# Designing a minibinder for a Burkholderia DUF4304 domain-containing protein

Target sequence: MKEAEFSTGKVFGQAAKAAGFHGTGVTRFIELTHLWLVINHQKSSYSKLFYVNVGIFYKELLTEGFRESEIKMEFKKGASAWPHVDFRMEGCPSVRGDFQAEVDKCVAERDVQGLEEVLSRAFSRLMEFVEKSGDRKSIRRLVNEKKLAAMVLKEV

Starting binder: MSNYPNALLIVRAKPIGPDMREAHFELEEDGKVTPVAVWVGPKEDLPERIRNFAKGWGVKRVEVRHQ

Folding the sequences together gives this model.
């Protein structure tokens, strides 16, 4: 019998689907009233660890003809598919500061259930953050106040 | 190929704390410089952010200027 397969991508996908995100790959998305919220599983090149990236696409900044298929956070895409705001899950104000440490521990211990619980809690907290503070003005303020570490495109 | 194969990505990074940087991303084409993004984050993350941005925007040349 093989050692139990431990796929952080599978656990990420299961947690994302349970939280209402759509998609089937490393990038998952959910449409909200004024924006698309995107999450992305990014493997480390040097270890079994991974990071969760968050992207925001504001509907009012999208060109005509924008489609769900254009939602990517893969760093191989051109600028037209780049999110308006992007940051690490561990940097989200509503997500506890120990998020990445909890993820790393679950990965090191091969704790599938623990990892799923950590991710599910983070996705719920992310949703709360975006609903409260995901608008352009709030994001600009949080970044200016150094309360959110993020990349922000000029048009935001 | 890429969206900006002949452009230069200029990244102007300044300290805003001992571990934090604010970086302004600009594209230079034919002598014209256009601001495109601002990044705020830990200084150790900046090199990866620059690489990912350049790759995603299809820019082959990068110049980082520390303030």
């Amino acid at each position: 019998m093989k050692e139990a397969e431990f796929s952080t991508g599978k656990v990420f996908g299961q947690a994302a689907k349970a939280a209402g995100f759509h998609g089937t790959g490393v990038t998952r998305f959910i449409e909200l009233t004024h924006l698309w919220l995107v999450i992305n599983h990014q493997k480390s090149s040097y270890s079994k660890l991974f990071y969760v990236n968050v992207g925001i696409f504001y509907k009012e900044l999208l060109t005509e003809g924008f489609r769900e298929s254009e939602i990517k956070m893969e760093f191989k895409k051109g600028a037209s598919a780049w999110p308006h705001v992007d940051f690490r899950m561990e940097g989200c104000p509503s997500v506890r500061g120990d998020f990445q440490a909890e993820v790393d521990k679950c990965v090191a211990e091969r704790d599938v259930q623990g990892l799923e619980e950590v991710l599910s809690r983070a996705f719920s907290r992310l949703m709360e953050f975006v609903e409260k503070s995901g608008d352009r003005k709030s994001i600009r303020r949080l970044v200016n106040e150094k309360k959110l570490a993020a990349m922000v495109l000029k048009e935001v | 190929m890429s969206n900006y194969p002949n452009a230069l990505l200029i990244v102007r990074a300044k300290p805003i704390g001992p571990d934090m940087r604010e970086a302004h991303f600009e594209l230079e084409e034919d002598g014209k410089v256009t601001p495109v993004a601002v990044w705020v984050g830990p200084k150790e993350d900046l090199p990866e952010r620059i690489r990912n941005f350049a790759k995603g925007w299809g820019v082959k040349r990068v110049e980082v200027r520390h303030q």

All structures and binding effects here are computed, and would need experiments to confirm them.

## Round 1

The binder's Val36, in strand 3, forms a backbone hydrogen bond with target Lys154, while Lys55, in its helix, rests against target Phe75. What does V36P+K55Q do?

Prediction: A large loss, so the starting design remains the current lead. No reliable bound arrangement emerges. Proline lacks a backbone NH and probably disrupts the pairing with the target, though K55Q may contribute.

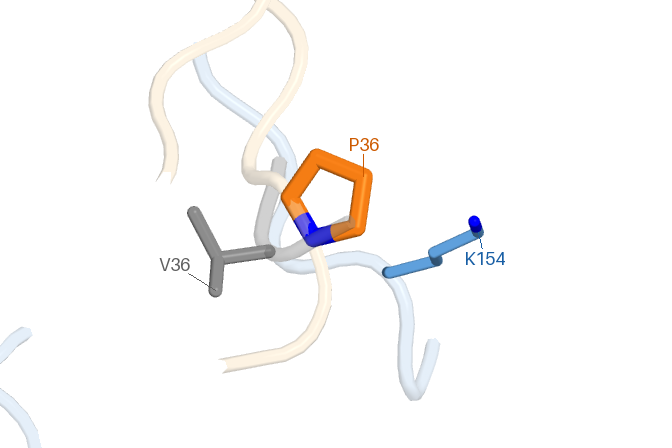
V36P beside target Lys154, with the old side chain gray, the new one orange and the target blue. Dashes in these pictures mark polar contacts in a single prediction; the text counts only contacts that most of the models share.

## Round 2

Binder Phe25, in strand 2, touches target Met151, and binder Ala37, in strand 3, touches both Met151 and Leu153. How does F25I+A37G fare?

Prediction: It comes out behind. Ile25 still reaches Met151, but Gly37 only grazes the target. Losing alanine's methyl group may loosen the packing and make the strand more flexible, although the edits cannot be separated.

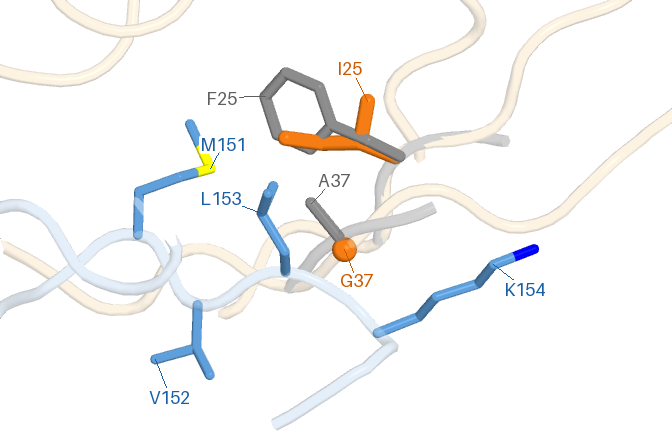
F25I+A37G with target Met151, Val152, Leu153 and Lys154.

## Round 3

What if A37F puts an aromatic ring where the binder's Ala37 meets target Met151 and Leu153?

Prediction: The variant is predicted to bind far more weakly. It finds no convincing position on the target, which suggests that the ring is too bulky for the space beside the paired strands.

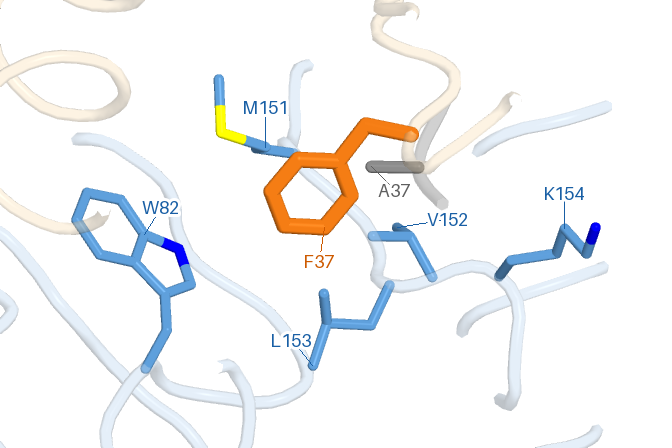
A37F among target Trp82, Met151 and Leu153.

## Round 4

Gly56, in the binder's helix, only brushes target Gly78, Ala79 and Trp82. What follows from adding a methyl group with G56A?

Prediction: Essentially no change, and the edit is not kept. Ala56 settles against Trp82, but this small nonpolar contact apparently adds little.

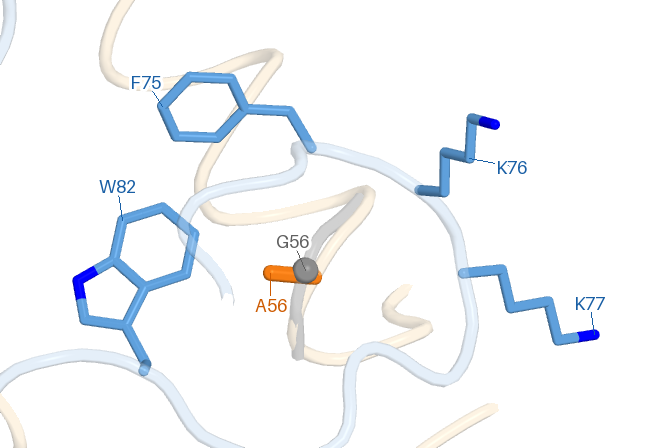
G56A near target Phe75, Lys76, Lys77 and Trp82.

## Round 5

Binder Ala37 contacts target Met151 and Leu153, while Trp39, on the same face of strand 3, covers target Ala150 and Met151. What is the effect of A37V+W39V?

Prediction: A large predicted loss, with no dependable model of the complex. Valine generally suits strands, but it may crowd position 37 while covering too little at position 39. Either edit could be responsible.

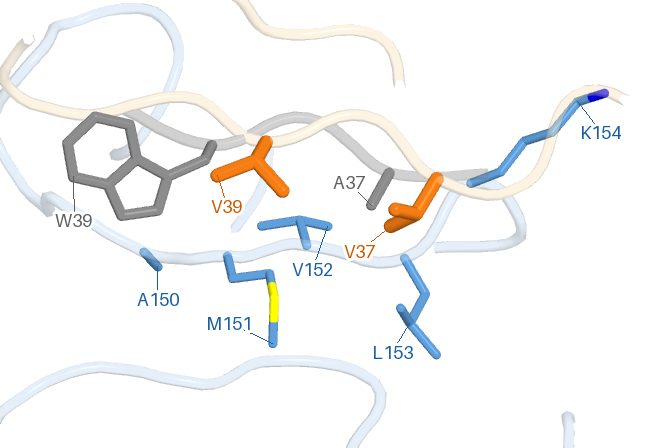
A37V+W39V along target Ala150 through Lys154.

## Round 6

The binder's Met1 has no stable target contact, its Val38 in strand 3 pairs with the backbone of target Val152, and its helical Asn52 leans on target Phe75. Where does M1S+V38F+N52A land?

Prediction: It comes out ahead and becomes the current lead. Phe38 keeps the backbone bond and reaches target Val143, and binder Val40 now touches target Lys146. Ser1 stays unengaged, and Ala52 skims target Trp82. Extra nonpolar packing may help, but no single edit can take the credit.

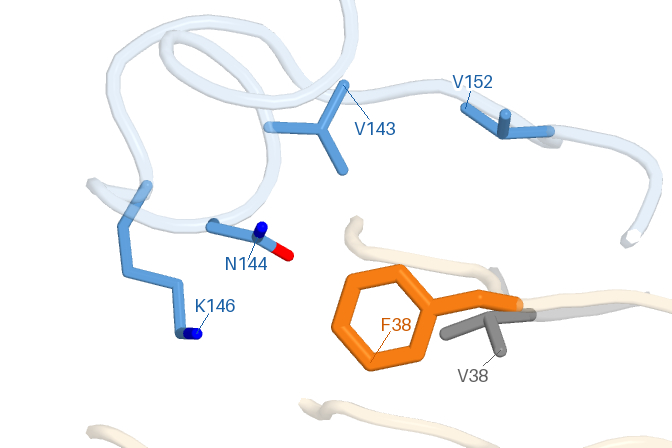
V38F with target Val143, Asn144, Lys146 and Val152.

## Round 7

In the current lead, Ala37 sits against target Leu153, and Gly56 hardly reaches target Trp82. How does A37F+G56F compare?

Prediction: It falls far behind. Phe37 contacts target Trp82 and Met151 through Leu153, and Phe56 lies on the target loop from Gly78 to Trp82. However, binder Trp39 loses target Ala150, and binder Val40 loses target Lys146. The rings may wedge the surfaces apart, consistent with round 3.

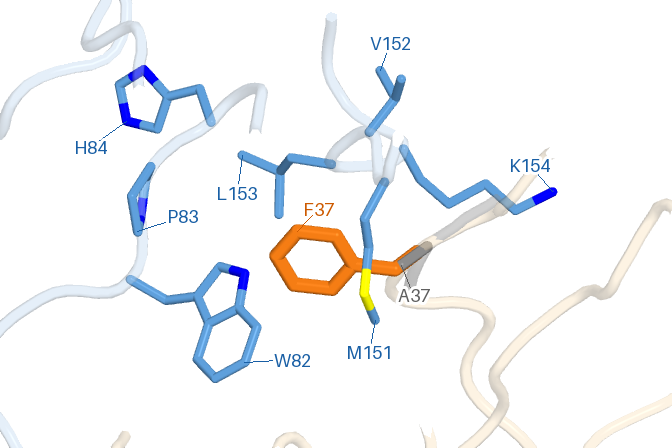
A37F amid target Trp82, Pro83, His84 and Met151 through Leu153.

## Round 8

A37Q gives the binder a flexible, polar side chain where Ala37 touches target Leu153. What happens?

Prediction: Much weaker binding is predicted, and the binder cannot be placed with confidence. Glutamine probably brings too much length, as well as an amide that is hard to satisfy, into a tight nonpolar space.

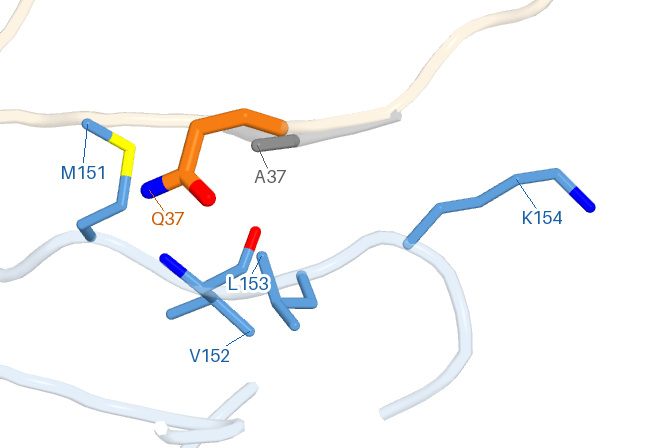
A37Q laid onto the earlier design's pose, beside target Met151 through Lys154.

## Round 9

Ser2, in the binder's N-terminal loop, makes glancing contact with target Ser80. What does S2R bring?

Prediction: A gain, and S2R joins the current lead. Arg2 forms a salt bridge with target Glu155. Its long, positively charged side chain likely reaches an acidic partner that serine cannot.

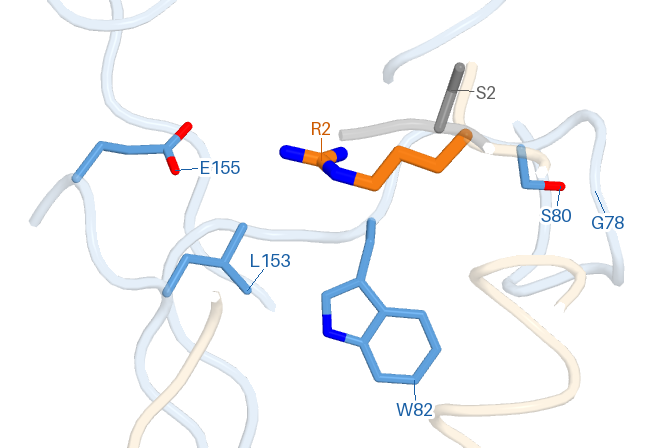
S2R with target Ser80, Trp82 and Glu155.

## Round 10

Binder Phe25 touches target Met151. Val40, in the binder's strand 3, meets target Val143 and Lys146 and pairs with the Ala150 backbone. Binder Lys55 rests on target Lys77 and bonds to the Gly78 backbone. How does F25M+V40L+K55M fare?

Prediction: It comes out level, so the current lead stays. Met25 holds Met151, Leu40 keeps Lys146 and the backbone bond while trading Val143 for Ala149, and Met55 disengages. The nonpolar replacements seem adequate, and the Lys55 contacts may be dispensable.

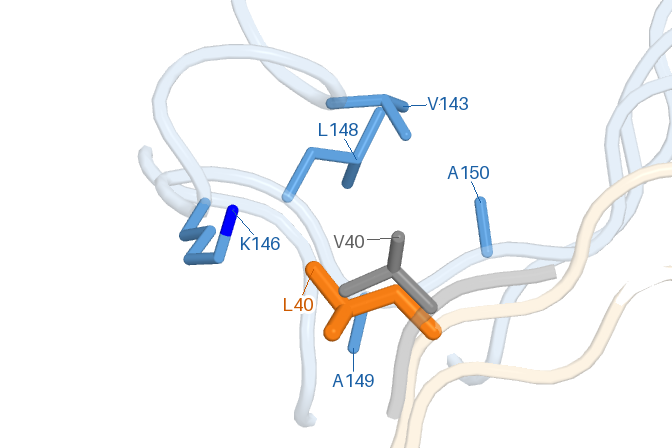
V40L near target Val143, Lys146, Ala149 and Ala150.

## Round 11

Binder Phe38 and Val40 both touch target Val143 while pairing with the target's backbone, and Val40 also meets target Lys146. What comes of F38E+V40I?

Prediction: No appreciable change, and neither edit is kept. The backbone pairing persists, Ile40 touches Val143, and Glu38 forms salt bridges with target Arg140 and Lys154. Meanwhile, binder Glu22 loses its salt bridge to Lys146, so gains and losses may cancel.

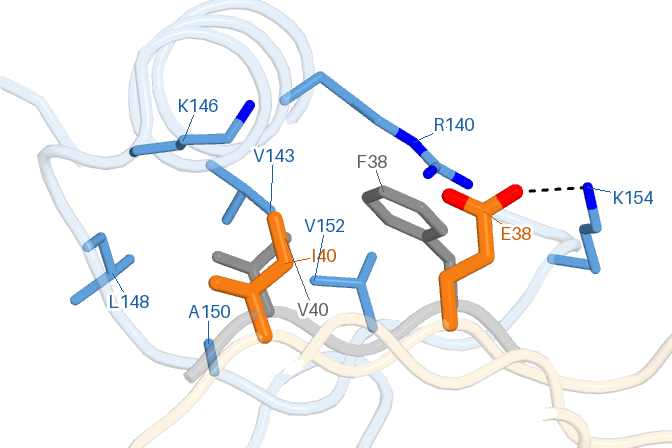
F38E+V40I with target Arg140, Val143, Lys146 and Lys154.

## Round 12

The binder's Phe38 lies against target Val143, and its Gly56 grazes target Ser80 and Trp82. What does F38V+G56A do?

Prediction: Binding is expected to stay about the same, leaving the current lead in place. Val38 retains only the backbone bond to target Val152, and Ala56 contacts Trp82. The ring at position 38 appears optional, unless Ala56 compensates for its removal.

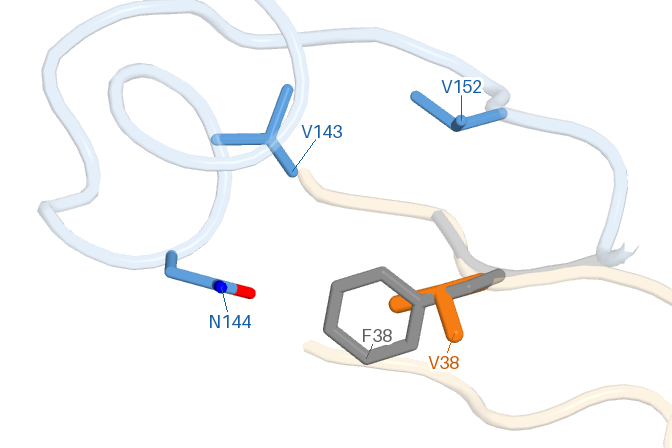
F38V beside target Val143, Asn144 and Val152.

## Round 13

Binder Phe25 presents its ring to target Met151. How does the aliphatic replacement F25L compare?

Prediction: Roughly a tie, and Phe25 stays. Leu25 also contacts Met151, suggesting that this position needs nonpolar surface more than aromatic character.

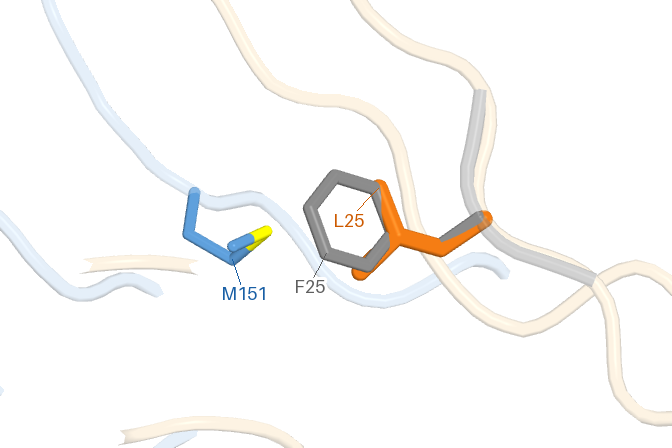
F25L next to target Met151.

## Round 14

Pro35, in the binder's strand 3, touches target Lys154, and Arg49, in its helix, forms a salt bridge with target Asp86. What is the result of P35I+R49A?

Prediction: The variant is predicted to bind more tightly and becomes the current lead. Ile35 keeps the Lys154 contact, while Ala49 merely brushes target Met151. Binder Phe38 shifts from target Val143 to Lys154. Binder Ser1 and Arg2 gain hydrogen bonds to the backbones of target Lys77 and Ala79, and Arg2 gives up its salt bridge. Isoleucine may support the strand better than proline, but neither edit is tested alone.

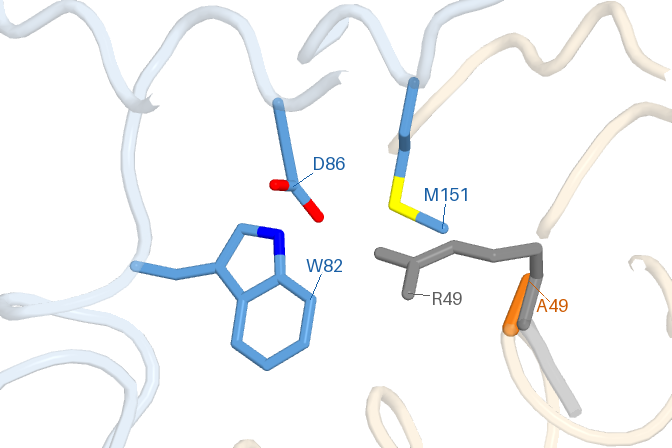
R49A with target Trp82, Asp86 and Met151.

## Round 15

Binder Ile35 lies along target Lys154. What happens when I35A shortens it?

Prediction: A large loss, without a trustworthy bound structure. Isoleucine and proline both offer more hydrocarbon than alanine, which may be too small to cover the lysine's chain or too poor at holding the local backbone in shape.

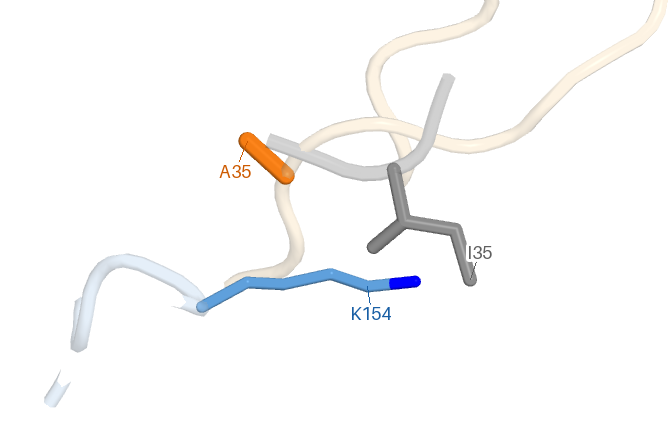
I35A beside target Lys154.

## Round 16

Binder Ser1 hydrogen-bonds to target Lys77 and Ser80, binder Phe25 touches target Met151, and binder Val36 pairs with the backbone of target Lys154. Where does S1R+F25Q+V36E land?

Prediction: Far behind the current lead. The binder shifts, with Glu36 adding a salt bridge to Lys154, Gln25 bonding to target Glu155 and Arg1 grazing target Lys146. Binder Arg2 loses target Ala79, and binder Ile16 and Glu22 lose Lys146. The new polar contacts probably cannot replace the Met151 packing and N-terminal bonds, though each edit's share is unclear.

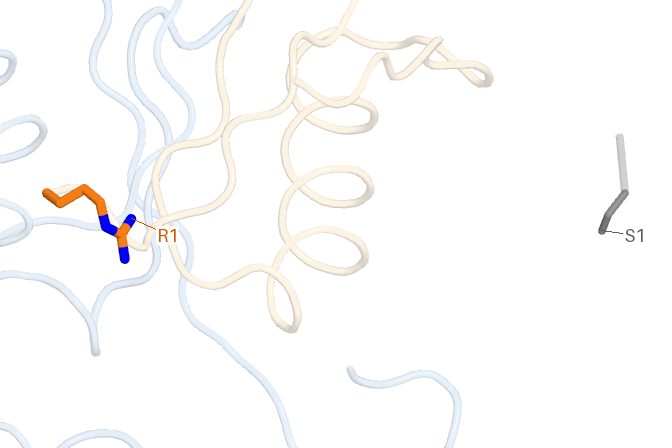
S1R with the old binder laid onto the new pose, and no target residue near enough to draw.

## Round 17

Binder Val40 nestles against target Val143 and Lys146, and binder Gly56 now shares a backbone hydrogen bond with target Gly78. What does V40T+G56A do?

Prediction: It is predicted to bind more weakly. Thr40 stays paired with target Ala150 but moves its packing to Ala149. Ala56 exchanges the Gly78 bond for contact with target Trp82, and the binder's N-terminus loses its bonds to target Lys77 and Ala79. Threonine's hydroxyl may suit this nonpolar spot poorly. G56A looks neutral in earlier rounds, but could carry a cost in this design.

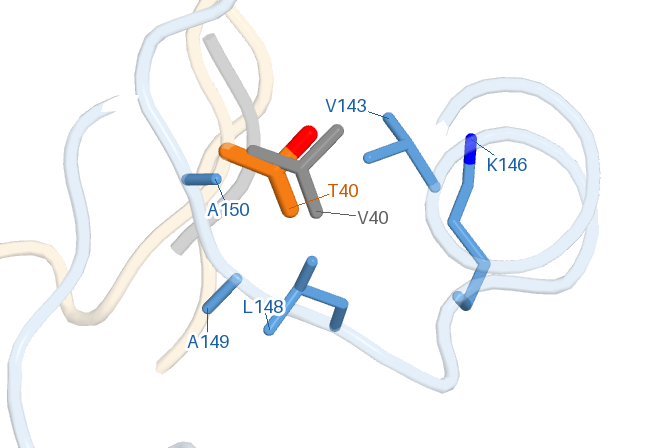
V40T among target Val143, Lys146, Ala149 and Ala150.

## Round 18

The binder's Phe38 pairs with target Val152 and rests on target Lys154, while its Trp39 covers target Met151. How does F38Y+W39N fare?

Prediction: A large predicted loss, and no well-defined complex results. Small, polar asparagine seems a poor substitute for tryptophan against methionine, although this round alone cannot separate the edits.

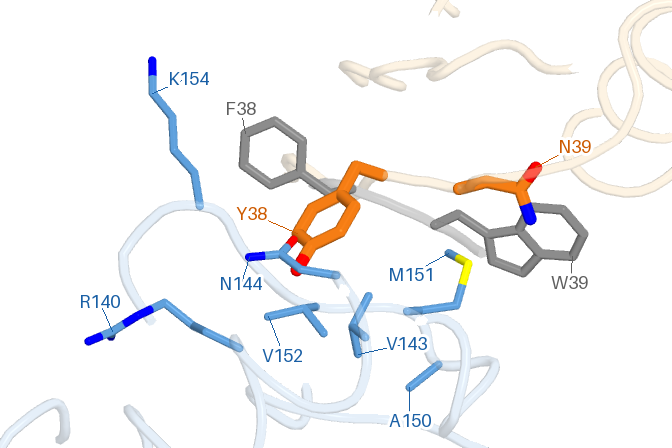
F38Y+W39N with target Val143, Met151, Val152 and Lys154.

## Round 19

What about F38Y alone, which adds a hydroxyl where binder Phe38 meets target Val152 and Lys154?

Prediction: Little difference, so the current lead stands. Tyr38 preserves both the backbone bond and the packing. This points to W39N as the likely cause of the loss in round 18.

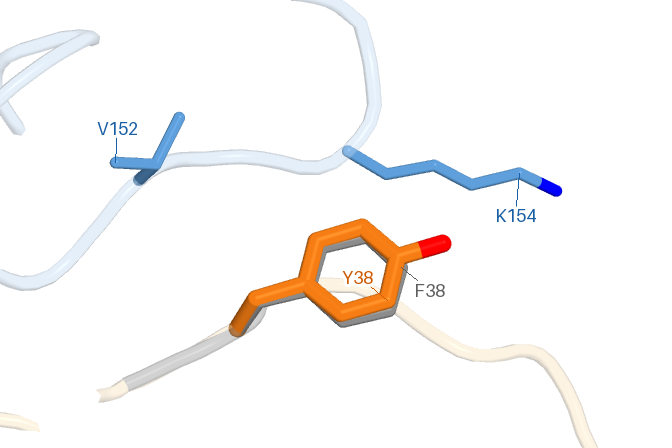
F38Y beside target Val152 and Lys154.

## What the target wants

The best design overall carries M1S+S2R+P35I+V38F+R49A+N52A. It is predicted to bind far more tightly than the start, with a confidently modelled interface.

Final binder: SRNYPNALLIVRAKPIGPDMREAHFELEEDGKVTIVAFWVGPKEDLPEAIRAFAKGWGVKRVEVRHQ

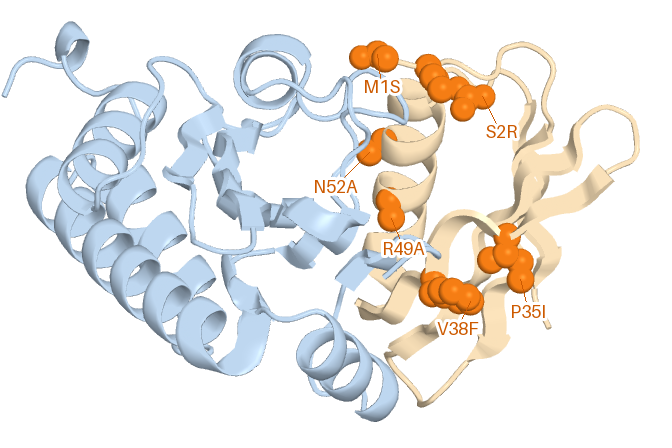
The final complex, with the target pale blue, the binder pale orange and side chains that differ from the start as orange spheres.

The predictions favor a binder strand whose positions 36, 38 and 40 pair with the backbones of target Lys154, Val152 and Ala150. Beside it, binder Phe25, Ala37, Trp39, Phe53 and Trp57 cover the nonpolar patch formed by target Trp82, Met151 and Leu153. At the edges, binder Ser1, Arg2 and Gly56 hydrogen-bond to the target loop from Lys77 to Ser80, while binder Ile16 and Glu22 engage target Lys146.

On the binder, the favored side chains are alanine at 37, tryptophan at 39, isoleucine at 35 and arginine at 2. Position 25 accepts phenylalanine, leucine or methionine, and position 40 accepts valine, isoleucine or leucine. Position 38 is permissive, accommodating aromatic, branched and acidic residues.

The predictions argue against anything larger than alanine at 37, and against alanine at 35. Combined edits also cast doubt on proline at 36, glycine at 37, small residues at 39 and polar ones at 25 or 40. Added contacts appear to matter less than keeping the paired strands and their nonpolar packing intact.